User: The target is an SKP1-like protein from Alveolata: MAEVKLKLVSSEGTTYEVEETVACKSQLIKNMVEDAGTAEEIPLPNVKSEILEKVIEYCRHYRDSSPQEIEKPLKSAMLSEVVPAWDANFVELEQEALFELILAANYLDIKSLLDLTCAKVASMLKGKTAEEIRRQFNIENDFTPEEEAQVREENKWAELE

The starting nanobody is: EVQLVESGGGLVQPGGSLTLSCAASGSISEFLFNAWYRQAPGKKRELVAGITYNGTLDYMDSVKGRFTISRDNAKNSVYLQMNSLRAEDTAVYYCAALRIPPKRGFYWGQGTLVTVSS

Structure prediction before any mutation:
Amino acid sequence: MAEVKLKLVSSEGTTYEVEETVACKSQLIKNMVEDAGTAEEIPLPNVKSEILEKVIEYCRHYRDSSPQEIEKPLKSAMLSEVVPAWDANFVELEQEALFELILAANYLDIKSLLDLTCAKVASMLKGKTAEEIRRQFNIENDFTPEEEAQVREENKWAELE
Amino acid sequence: EVQLVESGGGLVQPGGSLTLSCAASGSISEFLFNAWYRQAPGKKRELVAGITYNGTLDYMDSVKGRFTISRDNAKNSVYLQMNSLRAEDTAVYYCAALRIPPKRGFYWGQGTLVTVSS
Repeated sequence: MAEVKLKLVSSEGTTYEVEETVACKSQLIKNMVEDAGTAEEIPLPNVKSEILEKVIEYCRHYRDSSPQEIEKPLKSAMLSEVVPAWDANFVELEQEALFELILAANYLDIKSLLDLTCAKVASMLKGKTAEEIRRQFNIENDFTPEEEAQVREENKWAELE
Repeated sequence: EVQLVESGGGLVQPGGSLTLSCAASGSISEFLFNAWYRQAPGKKRELVAGITYNGTLDYMDSVKGRFTISRDNAKNSVYLQMNSLRAEDTAVYYCAALRIPPKRGFYWGQGTLVTVSS
């Protein structure tokens, strides 16, 4: 039986044809399909192409299996000791891409991916001194209060509530 | 700049309990990770407990089962419930947070002193 494909459209307007079973790992997409069917394009205006590709890759990997639940609290700073090797490698990303993937997983309501990416953040911070964390994560803030407010308004979609 | 303000420290007897609170100047929804660190005299600051946005938890081994970190989005606060306190828990406790993009950064409060002594 040929599987129905959905047309997912990134923030840049790139269209990705994705099997329904893969795309519906996102609860957001699943709800949209239930409401409007599969024929229309599904715009994802907050997800960049690079990040959407990563999301699709994850969902395809776990099409026919369940991701391992991640132990809480984490037992190790080495994520590879806590999750399968594929998962650990999947989130070995540049820091900015990792944060964007977290926001995308939250927006798309893909709980297992959100859990994995958040576990990666927790593992990065486990066992580090204040100085190590400062070197790794702090970025000088050169925005004025007005500029900061404007940037925050533009990024309201990213709030983690 | 984000401001984090701790409260709830004080003097307590061994076996006692304290609740530390951390209030954020901005919305707690802008933080991916919240944590409590502590620093005892002559020692490096160390992670006590951490919690991510999605509820992933991390505790140092010596406090597992005794301490609980939580986030309360409605109250815009992070808590550390400390039970069965021991003399070794005496330290200055710091609230910390990792802010999400675009203004990503790791921020610290001023600290609150917890003294466990008979």

How does it sit on the target?

Reply: All structures and binding effects here are computed, not measured. Numbering runs sequentially along each chain, without an antibody scheme.

The nanobody covers a largely hydrophobic, helical surface. In CDR1, Leu32 lies against target Phe99 and Val121, and Phe33 against Leu125. In CDR2, Thr52, Tyr53 and Asn54 meet target Ala122, Leu114 and Cys118, respectively, while Asp58 forms a salt bridge with target Lys126. CDR3's Leu98, Ile100 and Phe106 touch target Phe137, Leu103 and Ile133, and framework Trp108 rests on target Ala130.

User: What would you expect Gly55→Glu/Phe106→Thr in the nanobody to do to binding?

Reply: Probably weaken it greatly. In the parent, meaning the best design so far, Gly55 grazes target Lys72 and Phe106 leans on target Ile133. The variant has no reliable pose, and this trial cannot separate the added charge from the lost ring.

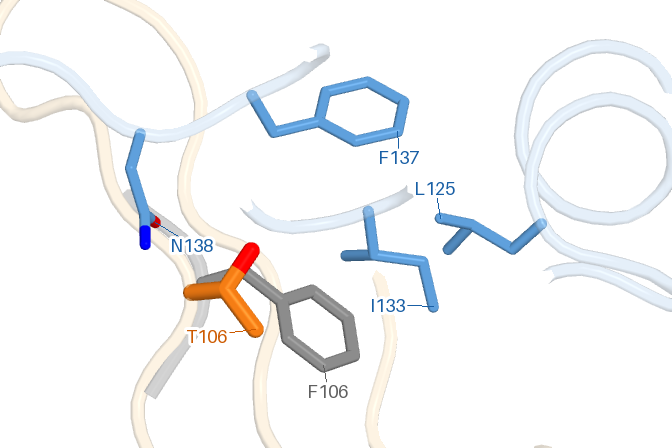
Phe106→Thr is overlaid on the parent's pose, with the old side chain gray, the new one orange, and target residues including Ile133 and Phe137 blue. Each close-up shows one of several predicted models, with close polar atoms joined by dashes; a bond that most other predictions lack is treated as absent in the text.

User: Is binding preserved in the Gly105→Glu variant?

Reply: No, it is predicted to fall sharply. Gly105 has no stable target contact, and the variant cannot be placed confidently, so contacts don't explain the loss. CDR3 may need glycine's flexibility or small size here.

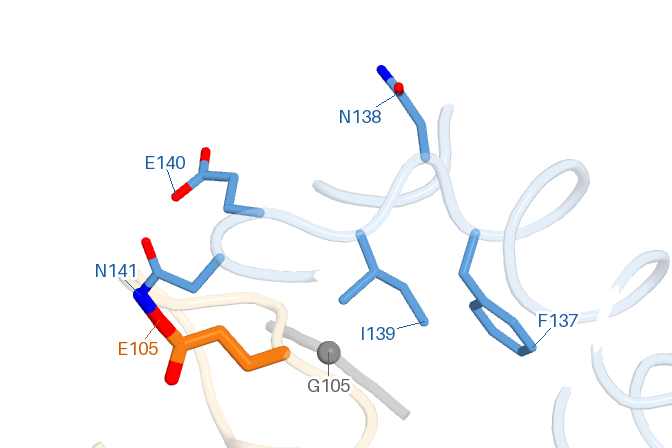
Gly105→Glu is shown with target Phe137, Ile139 and Glu140.

User: Should Phe106→Ala go into affinity maturation?

Reply: No; it is expected to undermine binding severely. Alanine removes the ring that met target Ile133, and no dependable pose emerges. A methyl group is probably too short to reach that hydrophobic patch.

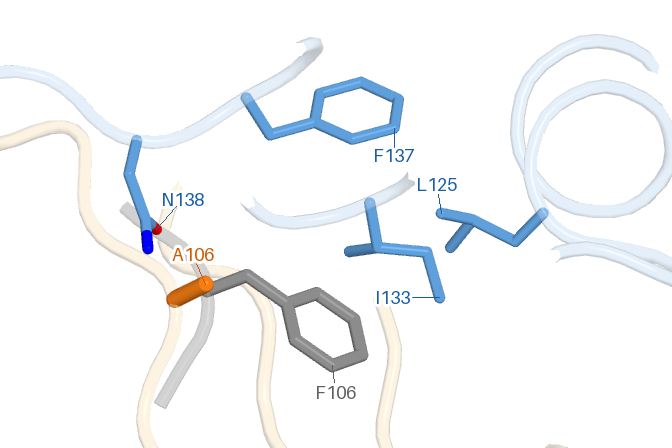
Phe106→Ala is overlaid on the parent's pose beside target Ile133 and Phe137.

User: What would Phe106→Val do to binding strength?

Reply: It is predicted to weaken it, though less than alanine does. Again no trustworthy pose shows what replaces the contact with target Ile133. Valine is hydrophobic but may still lack reach.

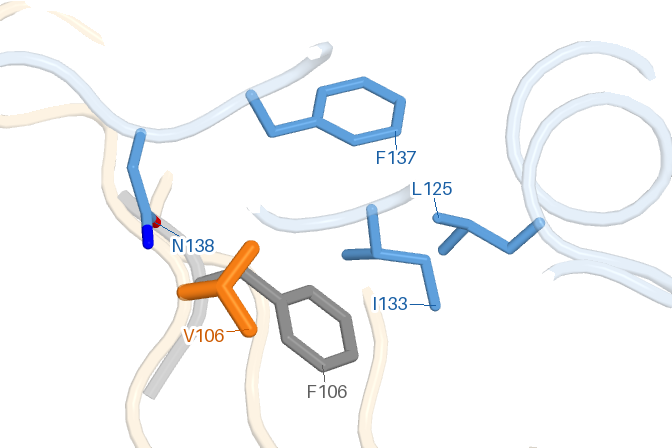
Phe106→Val is overlaid on the parent's pose near target Leu125, Ile133 and Phe137.

User: Does binding hold up with Thr56→Pro?

Reply: Yes, predicted binding is essentially preserved. Thr56 has no lasting contact, while proline brushes target Lys72. In a shifted pose, the binder's Asn54 backbone hydrogen-bonds to target Lys72, Arg104 bonds to target Phe137's backbone, and Phe106 reaches target Ile139. Asn54 also leaves target Cys118. With no net gain, proline is not kept.

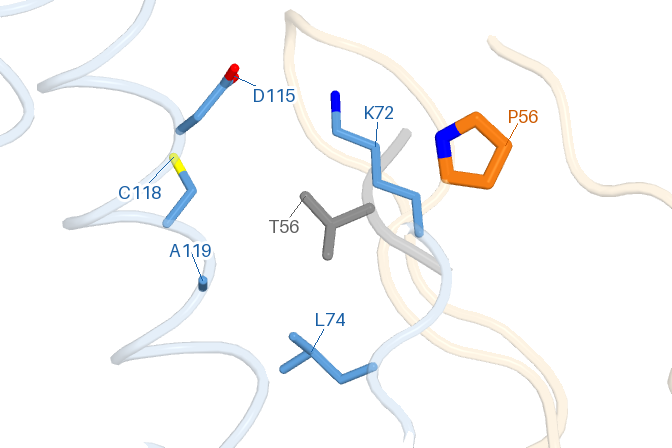
Thr56→Pro is shown with target Lys72 and Leu74.

User: Is Gly55→Val worth taking forward?

Reply: It's optional; computed binding seems unaffected. Where glycine skims target Lys72, valine makes a backbone hydrogen bond to it and touches target Lys72, Asp115 and Cys118. The pose moves, and Arg104 bonds to target Phe137's backbone, but Asn54 loses target Cys118. Extra contacts need not mean a better design, and the parent stays.

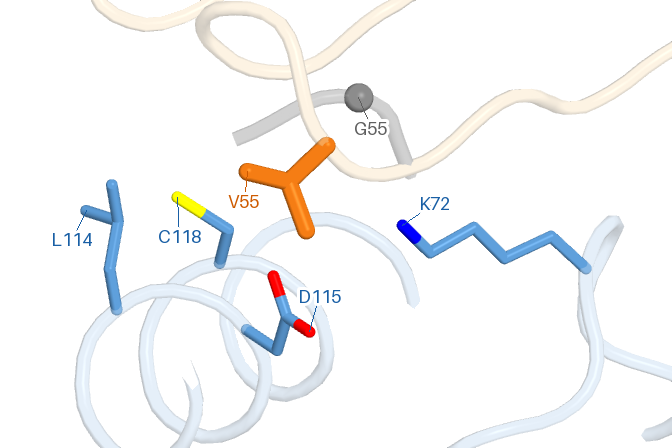
Gly55→Val is shown near target Lys72, Asp115 and Cys118, with the parent overlaid on the new pose.

User: What do you expect from Asp58→Ile?

Reply: Stronger predicted binding. The salt bridge to target Lys126 goes, but isoleucine still touches that lysine and adds target Leu74, Ala122 and Leu125. This mostly nonpolar pocket probably suits a hydrocarbon better than a carboxylate.

As the nanobody resettles, Arg45 meets target Ala130, Leu57 meets target Pro73, and Tyr59's backbone bonds to target Lys126, although Tyr53 leaves target Leu114. This variant becomes the parent.

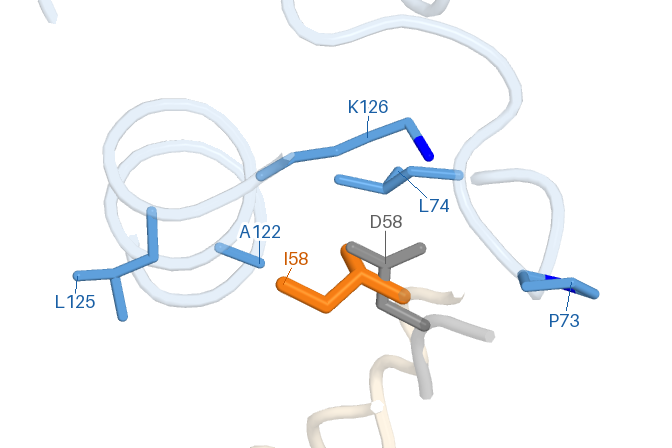
Asp58→Ile is shown among target Leu74, Ala122, Leu125 and Lys126.

User: Is binding preserved with Ile58→Trp?

Reply: No, modelled binding is reduced. Tryptophan keeps target Leu74 and Lys126 but loses Ala122 and Leu125. The pose changes, bringing Tyr53 to target Asn106 and taking Arg45 off target Ala130. The rings seem too bulky for the pocket, so Ile58 stays.

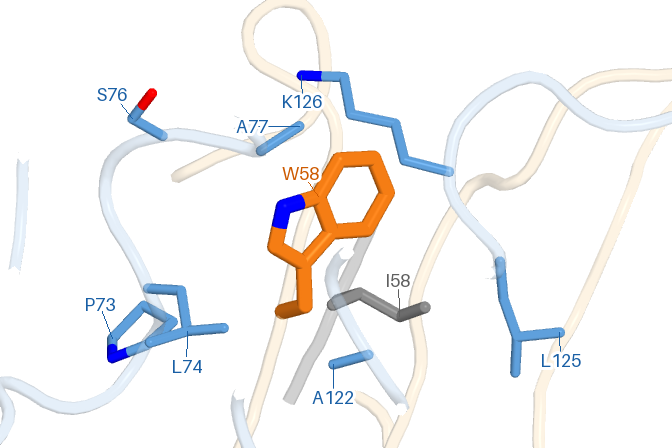
Ile58→Trp is shown with target Leu74, Ala122, Leu125 and Lys126.

User: Should Ser29→Thr be included?

Reply: Optional; predicted binding hardly changes. Serine in CDR1 hydrogen-bonds to the backbone of target Leu160, whereas threonine has no persistent partner. That bond apparently contributes little, and the parent is retained.

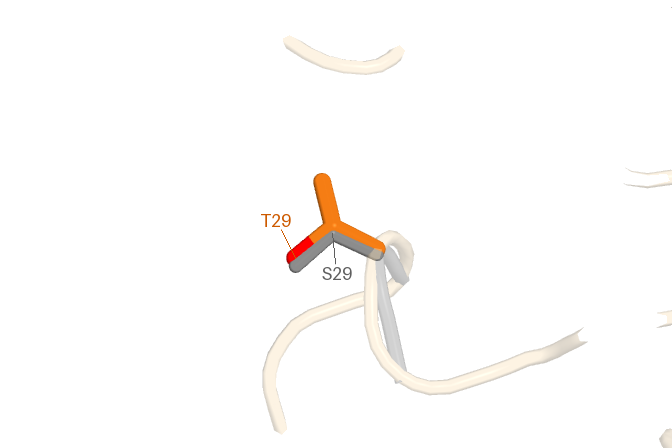
Ser29→Thr is shown with the parent overlaid on the new pose and no target residue near enough to draw.

User: How would Asn54→Thr/Phe106→Leu affect binding?

Reply: It is expected to strengthen it. Like asparagine, Thr54 touches target Leu114 and Cys118 and hydrogen-bonds to Asp115. It adds packing against that aspartate and a backbone bond to target Lys72, while Tyr53 regains target Leu114.

Phe106 touches target Ile133 and Ile139 in the parent, and leucine keeps only Ile139. Leucine may supply reach that alanine and valine lack, but this trial isolates neither substitution. Both are carried forward.

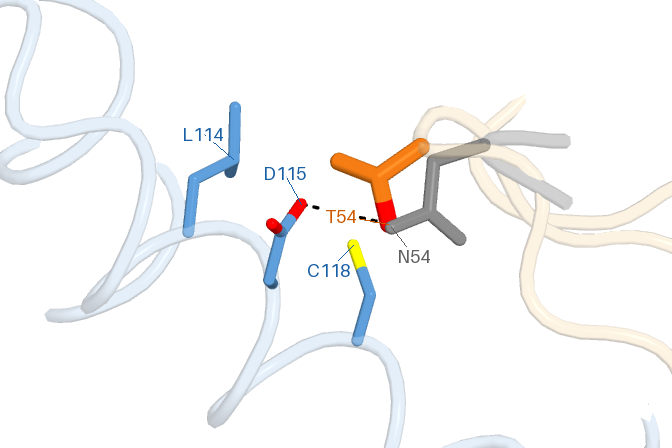
Asn54→Thr is shown beside target Leu114, Asp115 and Cys118.

User: Does the Leu57→Asn variant retain binding?

Reply: Yes, at about the same predicted level. Both residues rest on target Pro73 and pair backbone to backbone with target Leu74, a bond that needs no particular side chain. Ile100 gains target Phe99 and Ile102 as Leu32 loses target Phe99. The parent keeps Leu57.

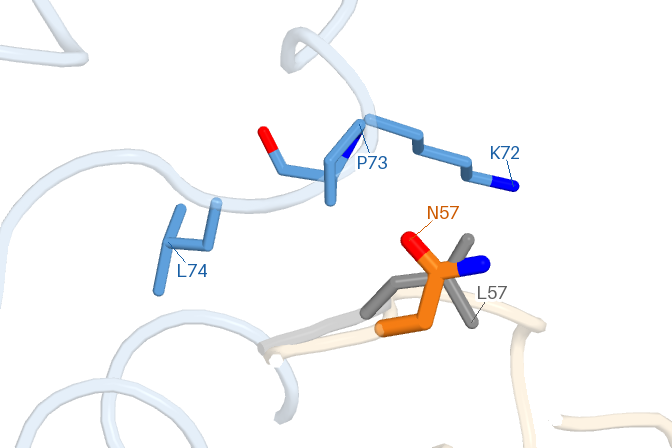
Leu57→Asn is shown along target Lys72, Pro73 and Leu74.

User: Does Tyr59→Met belong in affinity maturation?

Reply: No; it seems to undermine computed binding. Methionine preserves the contact with target Pro73 and the backbone bond to target Lys126. However, Leu32 loses target Phe99, and framework Arg45 loses both its packing and its backbone bond with target Ala130. Tyrosine may help orient the nanobody, and it stays.

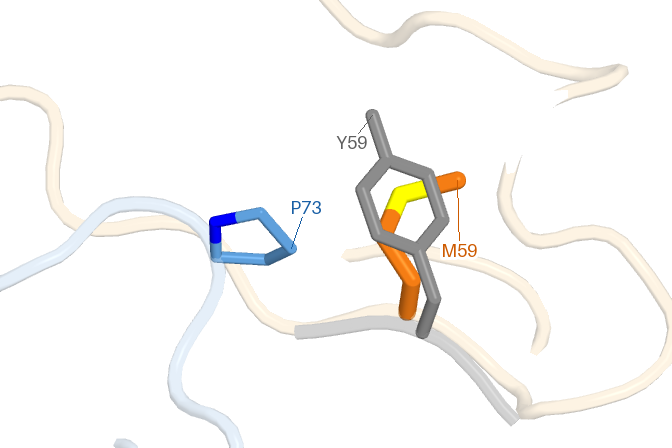
Tyr59→Met is shown next to target Pro73.

User: What, if anything, would Tyr107→Phe do?

Reply: Probably nothing to predicted binding. Removing this CDR3 hydroxyl ends the contact with target Asp142, while Ile100 picks up target Phe99. The hydroxyl looks dispensable, but the substitution is not adopted.

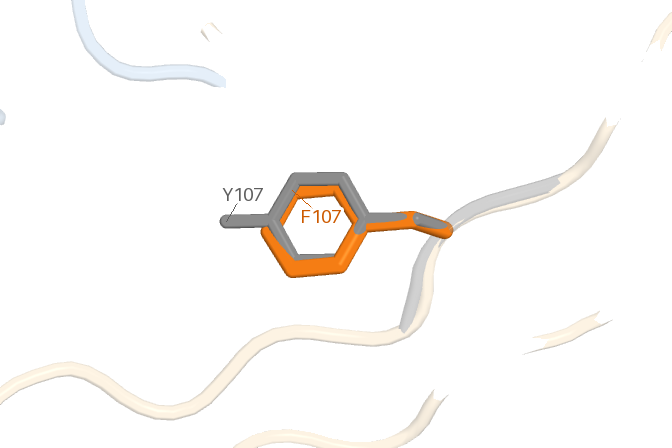
Tyr107→Phe is shown with the parent overlaid on the new pose and no target residue within drawing range.

User: Is binding preserved with Pro101→Ser?

Reply: Preserved and improved, by prediction. Proline touches target Phe99, whereas serine lies against target Leu103. Neighbouring Ile100 gains target Phe99 and Ile102, and Leu32 loses target Phe99. Releasing proline's constraint may let CDR3 settle better. The same Ile100 and Leu32 changes bring no benefit with Leu57→Asn, so they are not a full explanation. Ser101 joins the parent.

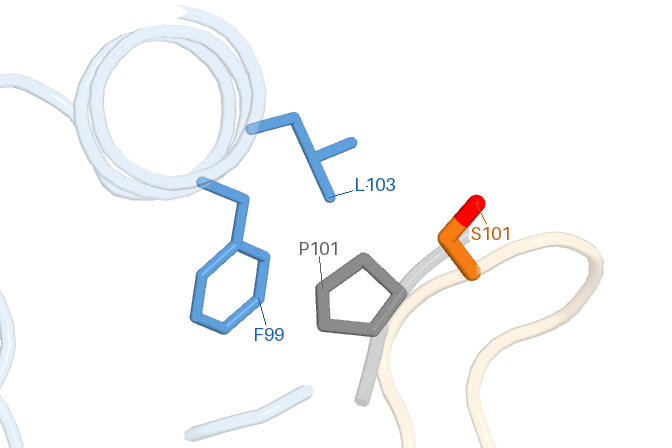
Pro101→Ser is shown with target Phe99 and Leu103.

User: Should Thr56→Gln go forward?

Reply: Yes; it is predicted to boost binding. Glutamine keeps threonine's contact with target Leu74 and adds hydrogen bonds to the backbones of target Glu71 and Leu74. Its longer reach to this loop seems to outweigh Thr54's lost bond and packing with target Asp115. Gln56 is kept.

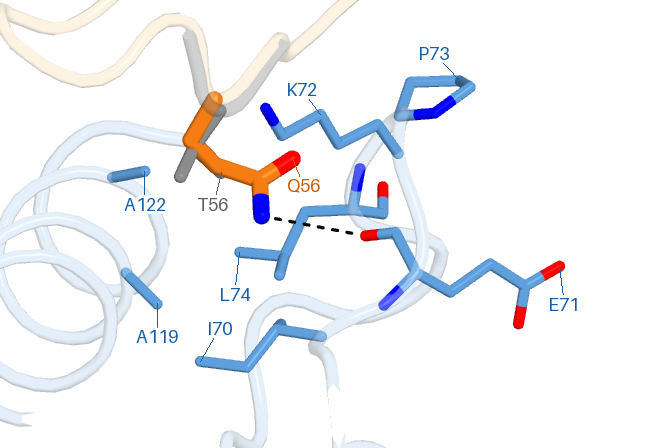
Thr56→Gln is shown beside target Glu71, Lys72, Pro73 and Leu74.

User: Which design is best overall?

Reply: The one carrying Asn54→Thr/Thr56→Gln/Asp58→Ile/Pro101→Ser/Phe106→Leu. It has a confidently modelled interface and is predicted to bind far better than the start.

Its sequence is: EVQLVESGGGLVQPGGSLTLSCAASGSISEFLFNAWYRQAPGKKRELVAGITYTGQLIYMDSVKGRFTISRDNAKNSVYLQMNSLRAEDTAVYYCAALRISPKRGLYWGQGTLVTVSS

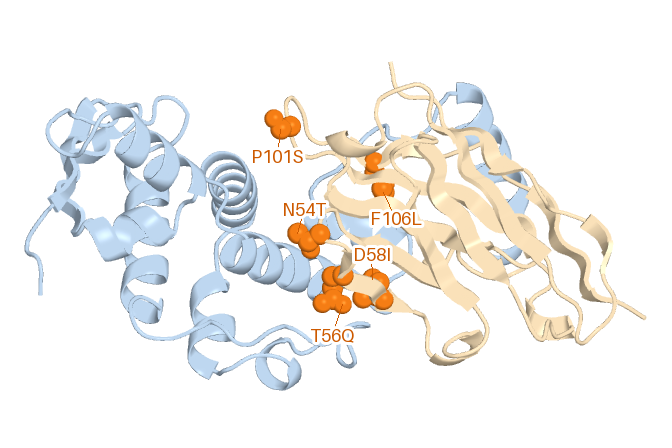
The final complex is shown with the target pale blue, the binder pale orange, and side chains that differ from the start as orange spheres.

User: What does this target want from a binder?

Reply: The predictions favor hydrophobic packing on its helices and hydrogen bonds to its loop from Glu71 to Leu74. In CDR2, that means a medium-sized aliphatic residue, Ile58, against target Leu74, Ala122 and Leu125, and a long polar one, Gln56, reaching the loop's backbone. Binder positions 54 and 57 add backbone bonds to that loop, and tyrosine is preferred to methionine at 59.

In CDR3, they favor Ile100 on target Phe99, Ile102 and Leu103, serine over proline at 101, and a sizeable hydrophobic residue at 106, where leucine is supported only together with Thr54. The binder's Leu32 and Phe33 extend the nonpolar surface, Arg104 pairs with target Glu96, and framework Tyr37, Arg45 and Trp108 gather around target Ala130.

They disfavor aspartate or bulky tryptophan at binder position 58, glutamate in place of Gly105, and short side chains at 106.